# Reading a nanobody's interface with a HicB family protein

How does a binder grip a surface where acidic side chains lie beside greasy ones? Covering nonpolar groups is favorable, but burying a charge without a partner is costly. That is the problem posed by this site on a bacterial HicB family protein, and the binder is a nanobody.

Target sequence: MQTFTASITQEDKWFIAQCLEVDVSSQGKSEDEAINNLREALELYFEPPRPTMMPKIRKFEVNIGSNEATSLSAD

Starting nanobody: DVQLVESGGGLVQPGGSLRLSCAASESISDLNLVAWYRQGPGEQRELVAVIFLGGVLKYADSVKGRFTISRDNAKNMVYLLMSNLRPEDTAVYYCNRGKKPPWGQGTQVTVSS

The predicted pose of the binder on its target:
């Protein structure tokens, strides 16, 4: 069991789950469905042969023009 | 729900080429992934290739460099182009949404001289 990170966005009635560690995404009619579909896709993606290296997620700060701009957080 | 139907199998000589087709009953652009599997005589079904949402591809080591998975959203088709075929590629080939029943009837590929 290995932990992965997803960003969730909603486009119309679809929820899109994009994995942050690898370039795999899925969609569903709810957040839970999108995550479950992403889980299934990632399990298939990592069946051998596997990628040789897992990406590392790092947080950093950026000045985004005009103050009061929306803070962007990618935990 | 989306049904996937395999076709394009046949008898081919070693070193030959063959293109399999996976026809979808509904829009394939809504599917999170489409995968090709194969099952040889007396063997378990094994993954051959996957095309994920957004176009990322994955191949089994045994077919890498010889097989190409692709899709055509306008035709609702996923293809498996098989080149430089070998006798060990003999199997029934299935397309599926990721090991999810029901499986189709599959399409037989036989590589023999």
């Amino acid at each position: 069991m290995q932990t992965f990170t997803a960003s969730i966005t909603q486009e119309d009635k679809w929820f899109i789950a994009q994995c942050l560690e690898v370039d795999v995404s899925s969609q569903g009619k709810s957040e839970d469905e999108a995550i479950n579909n992403l889980r299934e896709a990632l399990e298939l993606y990592f069946e051998p042969p596997r990628p040789t290296m897992m990406p590392k997620i790092r947080k950093f700060e950026v000045n985004i023009g005009s103050n009061e701009a929306t803070s962007l957080s990618a935990d | 729900d989306v049904q996937l139907v395999e076709s394009g199998g046949g008898l081919v000589q070693p070193g030959g080429s063959l293109r399999l087709s996976c026809a979808a009953s509904e829009s394939i652009s809504d599917l999170n992934l489409v995968a090709w599997y194969r099952q040889g005589p007396g063997e378990q079904r094994e993954l051959v290739a996957v095309i994920f949402l957004g176009g990322v591809l994955k191949y089994a080591d045994s077919v890498k460099g010889r097989f190409t998975i692709s899709r055509d959203n306008a035709k609702n088709m996923v293809y498996l182009l098989m080149s430089n075929l070998r006798p060990e590629d003999t199997a029934v080939y299935y397309c599926n949404r990721g090991k999810k029943p029901p499986w189709g009837q599959g399409t037989q590929v036989t590589v023999s001289s």

All structures and outcomes here come from computational prediction, not laboratory measurement. Residues are numbered sequentially along each chain, without antibody conventions. Mutations are always in the binder, and each variant is compared with its parent, the best design so far. The starting nanobody has no reliably modelled binding position.

## 1. S29H and G54N

If we make S29H and G54N, do we lose predicted affinity? No, we gain it, and this variant becomes the parent. A defined complex now emerges. In CDR1, H29 hydrogen-bonds through its backbone to target Q27. In CDR2, N54 hydrogen-bonds to the side chain and backbone of target D23 and rests against V24 and S25. Either mutation could be responsible.

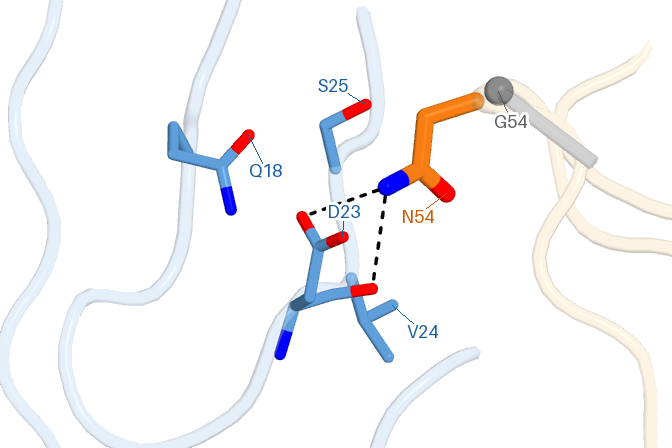
G54N near target D23, V24 and S25, with the old side chain gray, the new one orange and target residues blue. Dashes in these pictures mark polar contacts in a single prediction; the discussion ignores those that don't recur across predictions.

## 2. N32H and K58W

What happens to predicted affinity when N32H and K58W are introduced? It falls sharply, and no convincing complex remains. In the parent, N32 hydrogen-bonds to the backbone of target Q27, while K58 bonds to the backbone of target L44, Y45 and E47. Both sets of bonds are disturbed at once, so blame cannot be divided.

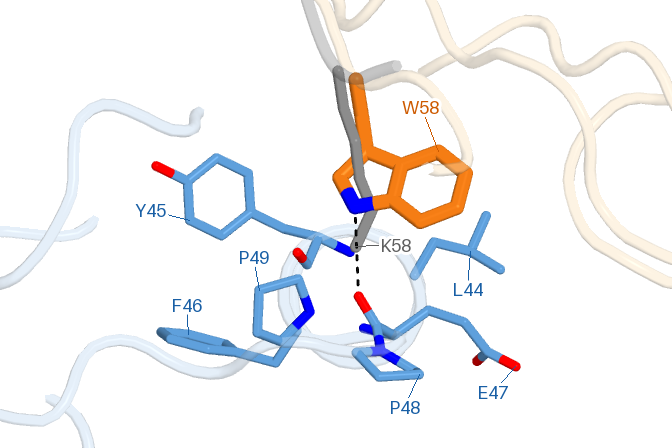
K58W beside target L44 through P49.

## 3. N32S and L53D

What would you expect from N32S with L53D? Expect much weaker binding, with no settled placement. Serine may be too short to replace N32 against target S26 and N37. Aspartate puts a charge where L53 lay along the target's uncharged S25–Q27 strand.

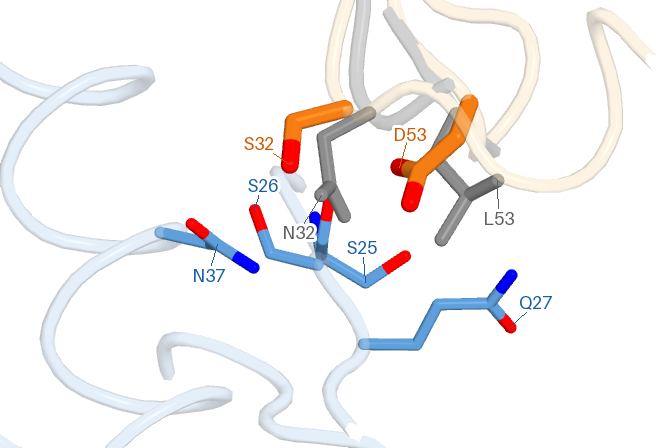
N32S and L53D laid onto the parent's pose, near target S25, S26, Q27 and N37.

## 4. L33G and K58I

Is the L33G, K58I variant worse than the parent? Yes, its predicted binding is far worse, and its placement becomes uncertain. Glycine removes the side chain covering A41 and L44 on the target helix, and isoleucine cannot supply lysine's hydrogen bonds.

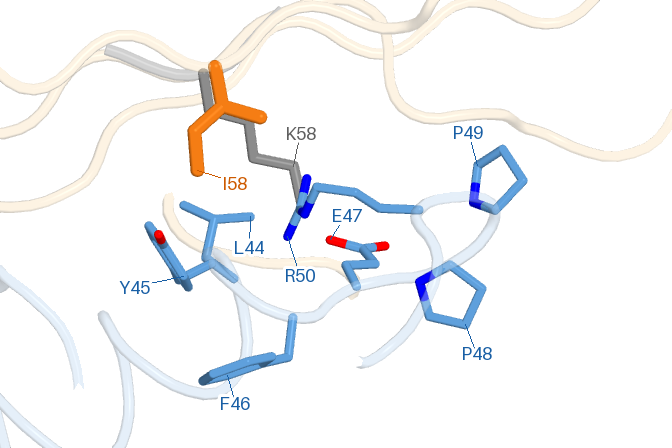
K58I beside target L44 through R50.

## 5. L53Y and V56A

How do L53Y and V56A look for binding? Promising: predicted binding improves, and both are carried forward. Y53 keeps leucine's contacts with target S25, S26 and Q27, reaches I16 and adds a hydrogen bond to Q27. A ring with a polar tip plausibly suits this mixed surface. The binder's V56 leaned on target D23, which A56 only grazes, and its share in the gain is unknown.

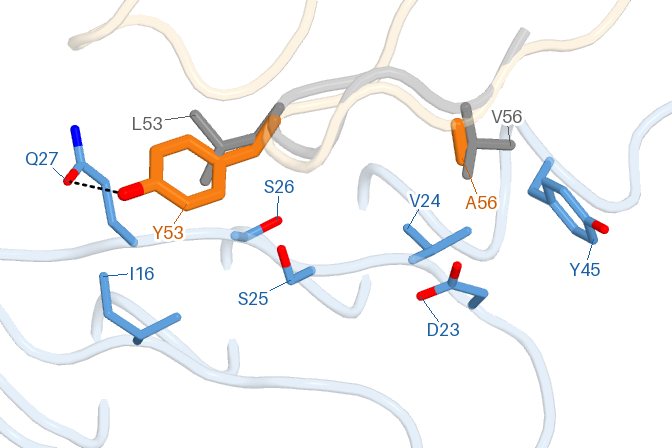
L53Y and V56A with target I16 and D23 through Q27.

## 6. V50T and G98F

If we make V50T and G98F, do we lose predicted affinity? Yes, heavily, and the model no longer places the binder reliably. V50 sat against target L44, which G98 in CDR3 just brushed. Threonine brings a hydroxyl to a nonpolar contact, while phenylalanine may crowd it.

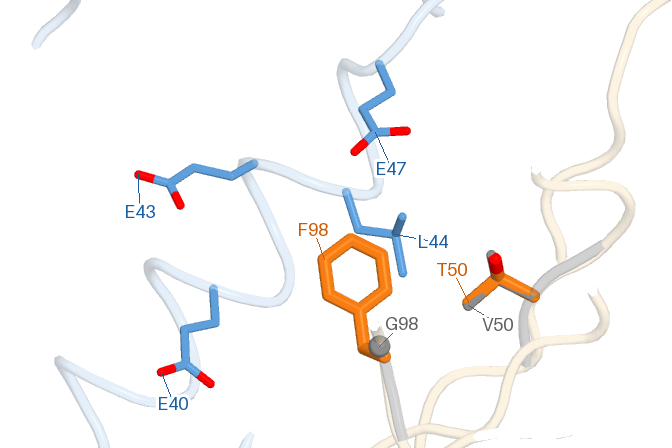
V50T and G98F laid onto the parent's pose, near target E40, E43, L44 and E47.

## 7. K58W

What happens to predicted affinity with K58W alone? It falls. Lysine hydrogen-bonded to the backbone of target L44, Y45, E47 and P49, whereas tryptophan bonds only to that of Y45. The binder's D61 also leaves target P49. In this parent, the ring apparently does not repay those losses.

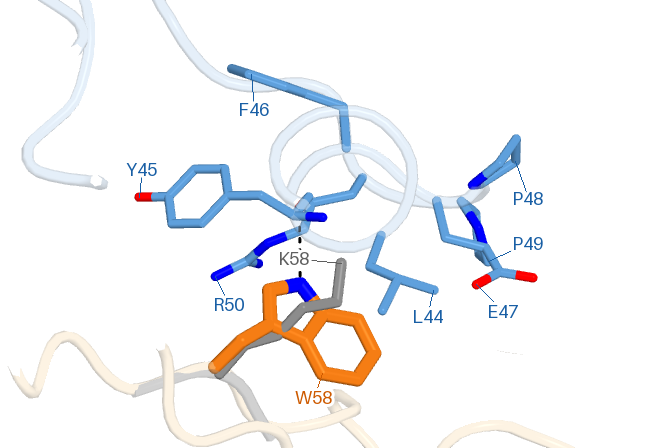
K58W with target L44 through R50.

## 8. L33V and F52Q

What would you expect from L33V with F52Q? Expect far weaker binding and no dependable complex. L33 covered target A41 and L44, and F52 covered target V24, A41 and Y45. Shortening one and making the other polar probably leaves this hydrophobic patch poorly covered.

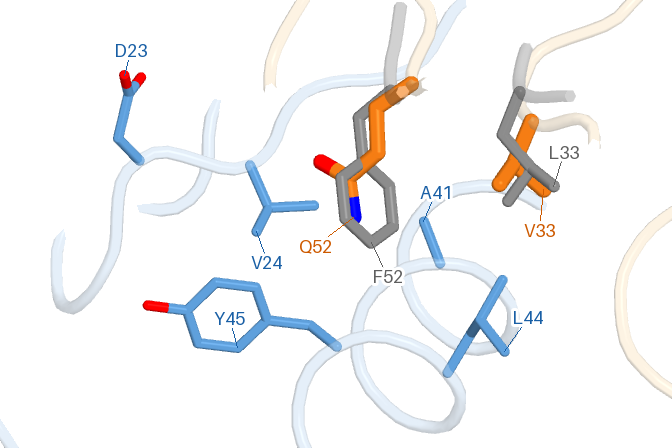
L33V and F52Q near target V24, A41, L44 and Y45.

## 9. V50H

Is the V50H variant worse than the parent? Yes, it is predicted to be far worse, with no clear binding position. This single mutation shows that position 50 is sensitive. Valine's contact with target L44 seems to need a compact, nonpolar side chain, and histidine is neither.

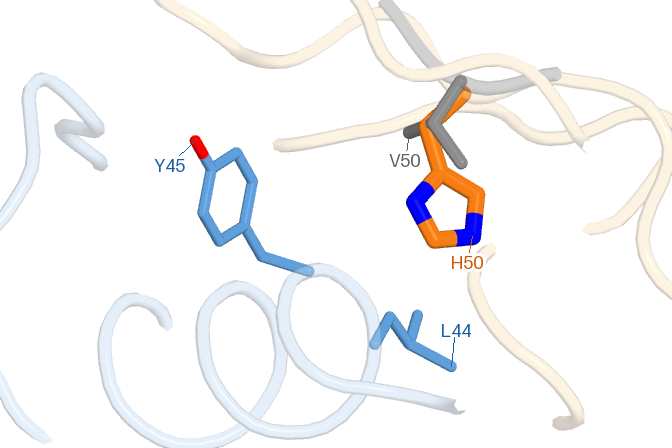
V50H near target L44 and Y45.

## 10. L33H

How does L33H look for binding? Good: predicted binding improves, giving a new parent. Histidine keeps leucine's contacts with target A41 and L44 and adds E40, so a polar ring seems to fit where the greasy patch meets an acid. Elsewhere, binder A35 meets target L44 and framework residue Y37 hydrogen-bonds to target E47, although binder N32 loses some contact with target Q27.

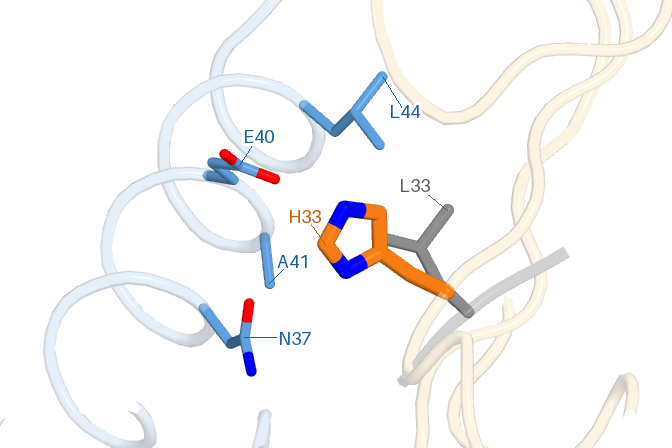
L33H with target N37, E40, A41 and L44.

## 11. H33D and F52L

If we make H33D and F52L, do we lose predicted affinity? Yes, a great deal, along with any reliable placement. Aspartate may repel target E40, and leucine offers less surface than F52 spread over target V24, A41, L44 and Y45.

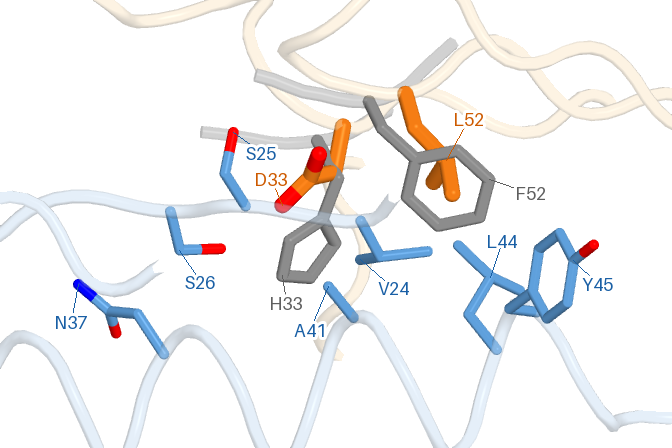
H33D and F52L near target V24, A41, L44 and Y45.

## 12. F52M and N54L

What happens to predicted affinity when F52M and N54L are introduced? It drops steeply, although a complex still forms in the model. M52 keeps target A41 and Y45 but loses V24 and L44. L54 touches only target S25, giving up the hydrogen bonds to D23. A new bond from binder H33 to target E40 evidently cannot compensate.

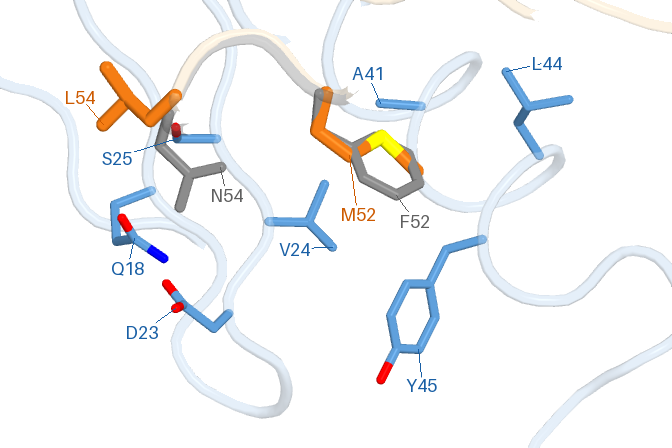
F52M and N54L with target D23, V24, S25, A41, L44 and Y45.

## 13. N32L and K58W

What would you expect from N32L with K58W? Expect stronger binding, and this pair is carried forward. L32 gives up asparagine's hydrogen bond but lies against target Q27 and N37. W58 trades lysine's backbone bonds for contact with target P48 and R50, both plausible partners for a flat ring. Binder H29 gains target W14, and binder H33 and R97 engage target E40, while a few other contacts lapse.

K58W hurt on its own in variant 7, so its effect may depend on context. Positions 32 and 33 both differ now, and N32L could also be carrying the gain.

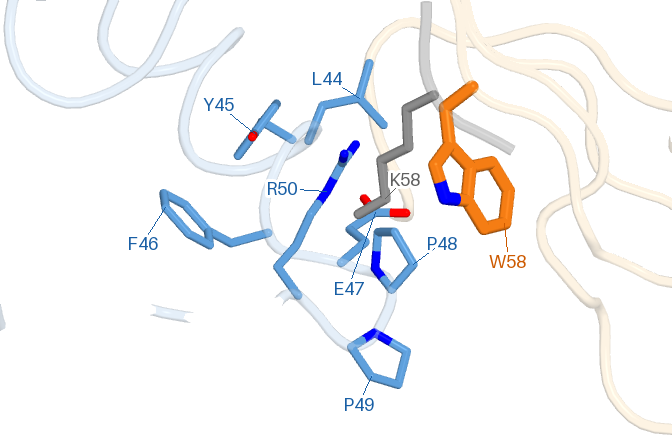
K58W alongside target L44 through R50.

## 14. V50N and Y53W

Is the V50N, Y53W variant worse than the parent? Yes, far worse by prediction. W53 covers the same target residues as tyrosine but loses the hydrogen bond to Q27. N50 still touches target L44 and gains a bond to target R50. The contacts hardly explain so large a drop, though polarity beside L44 may again be costly.

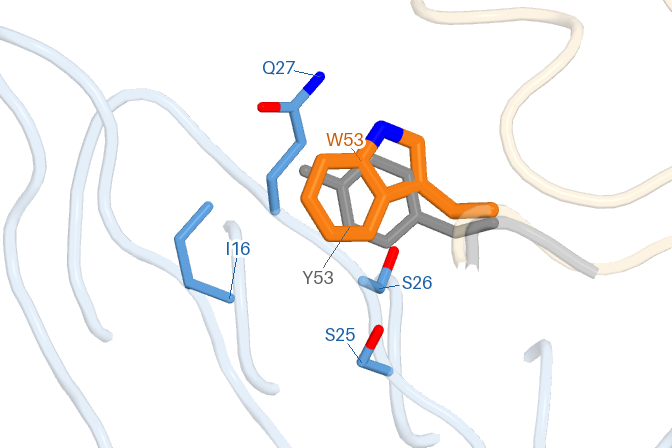
Y53W against target I16, S25, S26 and Q27.

## 15. H29E and A35F

How do H29E and A35F look for binding? Poor: predicted binding deteriorates badly, leaving no trustworthy complex. Glutamate removes the ring that lay against target W14, and phenylalanine may not fit where little A35 met target L44.

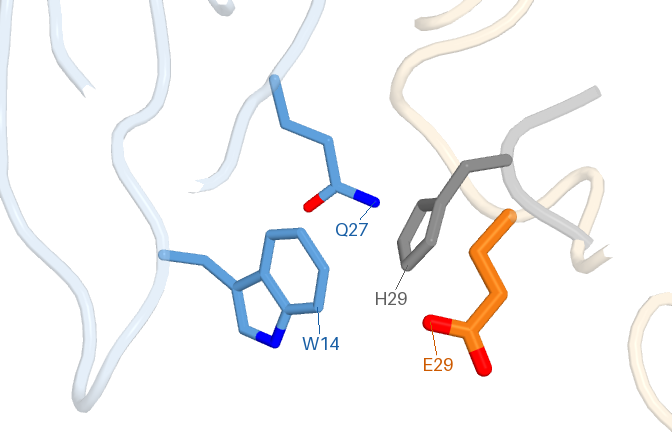
H29E laid onto the parent's pose, near target W14 and Q27.

## 16. A56V and R97S

If we make A56V and R97S, do we lose predicted affinity? Yes, by a wide margin. In CDR3, R97 hydrogen-bonded to target N37 and formed a salt bridge with E40, which serine scarcely reaches. Binder H33 and K100 also lose interactions with that glutamate. V56 regains contact with target D23, so the weakened network around E40 is the likelier cause.

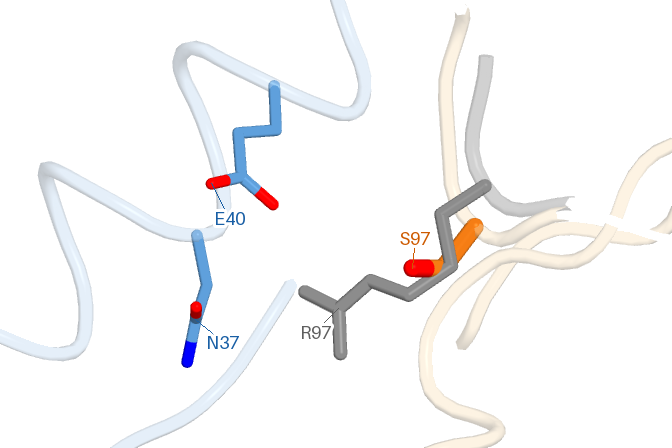
R97S near target N37 and E40.

## 17. L32F and R97I

What happens to predicted affinity with L32F and R97I? It collapses, and the binder has no clear placement. Isoleucine cannot form arginine's salt bridge with target E40, and phenylalanine may be too bulky for leucine's spot by target Q27 and N37.

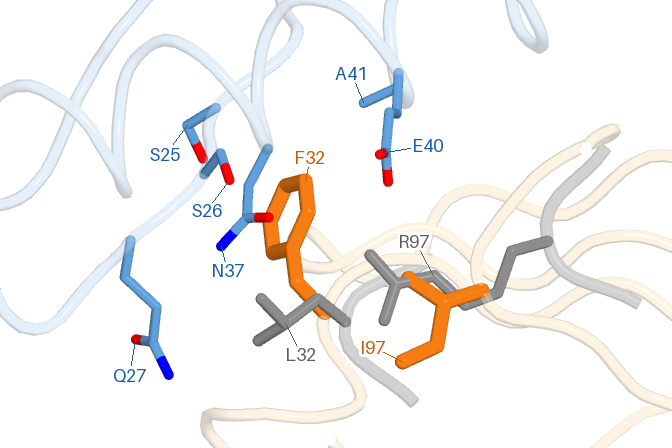
L32F and R97I near target Q27, N37 and E40.

## 18. F52W and Y53T

What would you expect from F52W with Y53T? Expect much weaker binding. W52 keeps phenylalanine's contacts, adds target V24 and hydrogen-bonds to the backbone of A41. T53 bonds to the backbone of target S25 but loses I16 and Q27. Binder H29 also leaves target W14, and binder K100 loses its salt bridge to target E40. Local gains can accompany an overall loss.

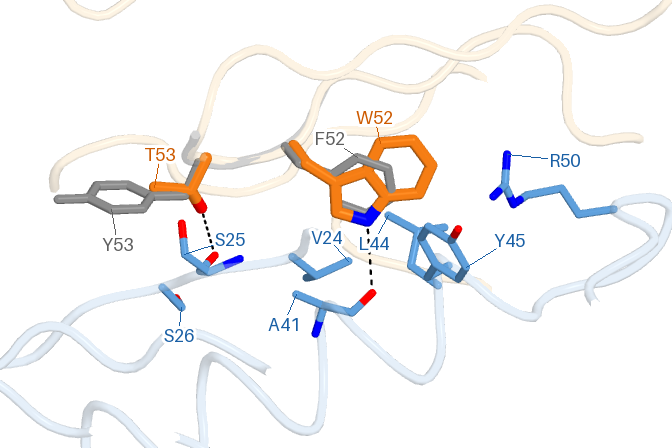
F52W and Y53T with target V24, S25, S26, A41, L44 and Y45.

## 19. N54R and W58K

Is the N54R, W58K variant worse than the parent? Yes, its predicted binding is far worse. R54 abandons the hydrogen bonds to target D23 for a salt bridge with target E11. K58 recovers its backbone bonds but gives up target P48 and R50, and binder H29 slips off target W14. Either mutation could account for the decline.

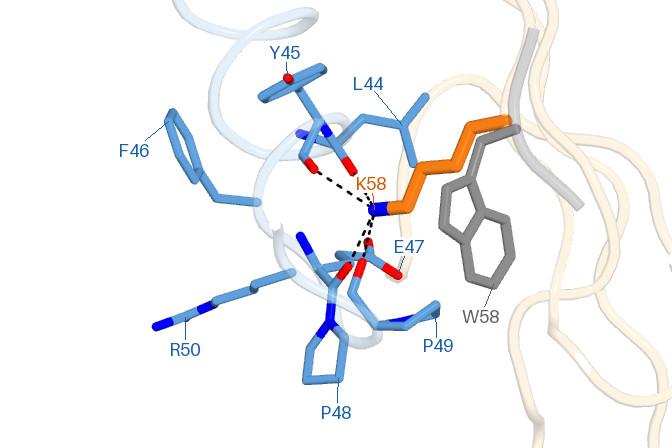
W58K beside target L44 through R50.

## What this target asks of a binder

The best design is variant 13, carrying S29H, N32L, L33H, L53Y, G54N, V56A and K58W. It is predicted to bind far better than the start, though its modelled interface is only moderately certain.

Final nanobody: DVQLVESGGGLVQPGGSLRLSCAASESIHDLLHVAWYRQGPGEQRELVAVIFYNGALWYADSVKGRFTISRDNAKNMVYLLMSNLRPEDTAVYYCNRGKKPPWGQGTQVTVSS

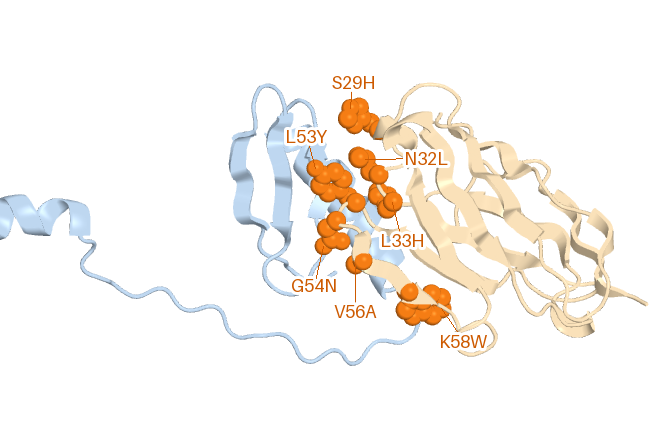
The final complex, target pale blue and binder pale orange, with side chains that differ from the start as orange spheres.

The predictions favor nonpolar cover for the target's A41, L44 and Y45, supplied by a ring at binder position 52 and small side chains at 35 and 50. Around target E40, they favor histidine at 33 and positive charges at 97 and 100. Along the target's strands, they favor side chains that combine contact with hydrogen bonding: H29 by target W14 and Q27, Y53 by target I16 and Q27, and N54 at target D23. Binder W58 against target P48 and R50 is favored only in combination, here with L32 and H33.

They disfavor polar or bulky residues at 50, new acids at 29, 33 or 53, and replacement of F52, N54 or R97. Most of those warnings come from paired mutations, so they are less certain than the lessons of V50H and L33H, each tested alone.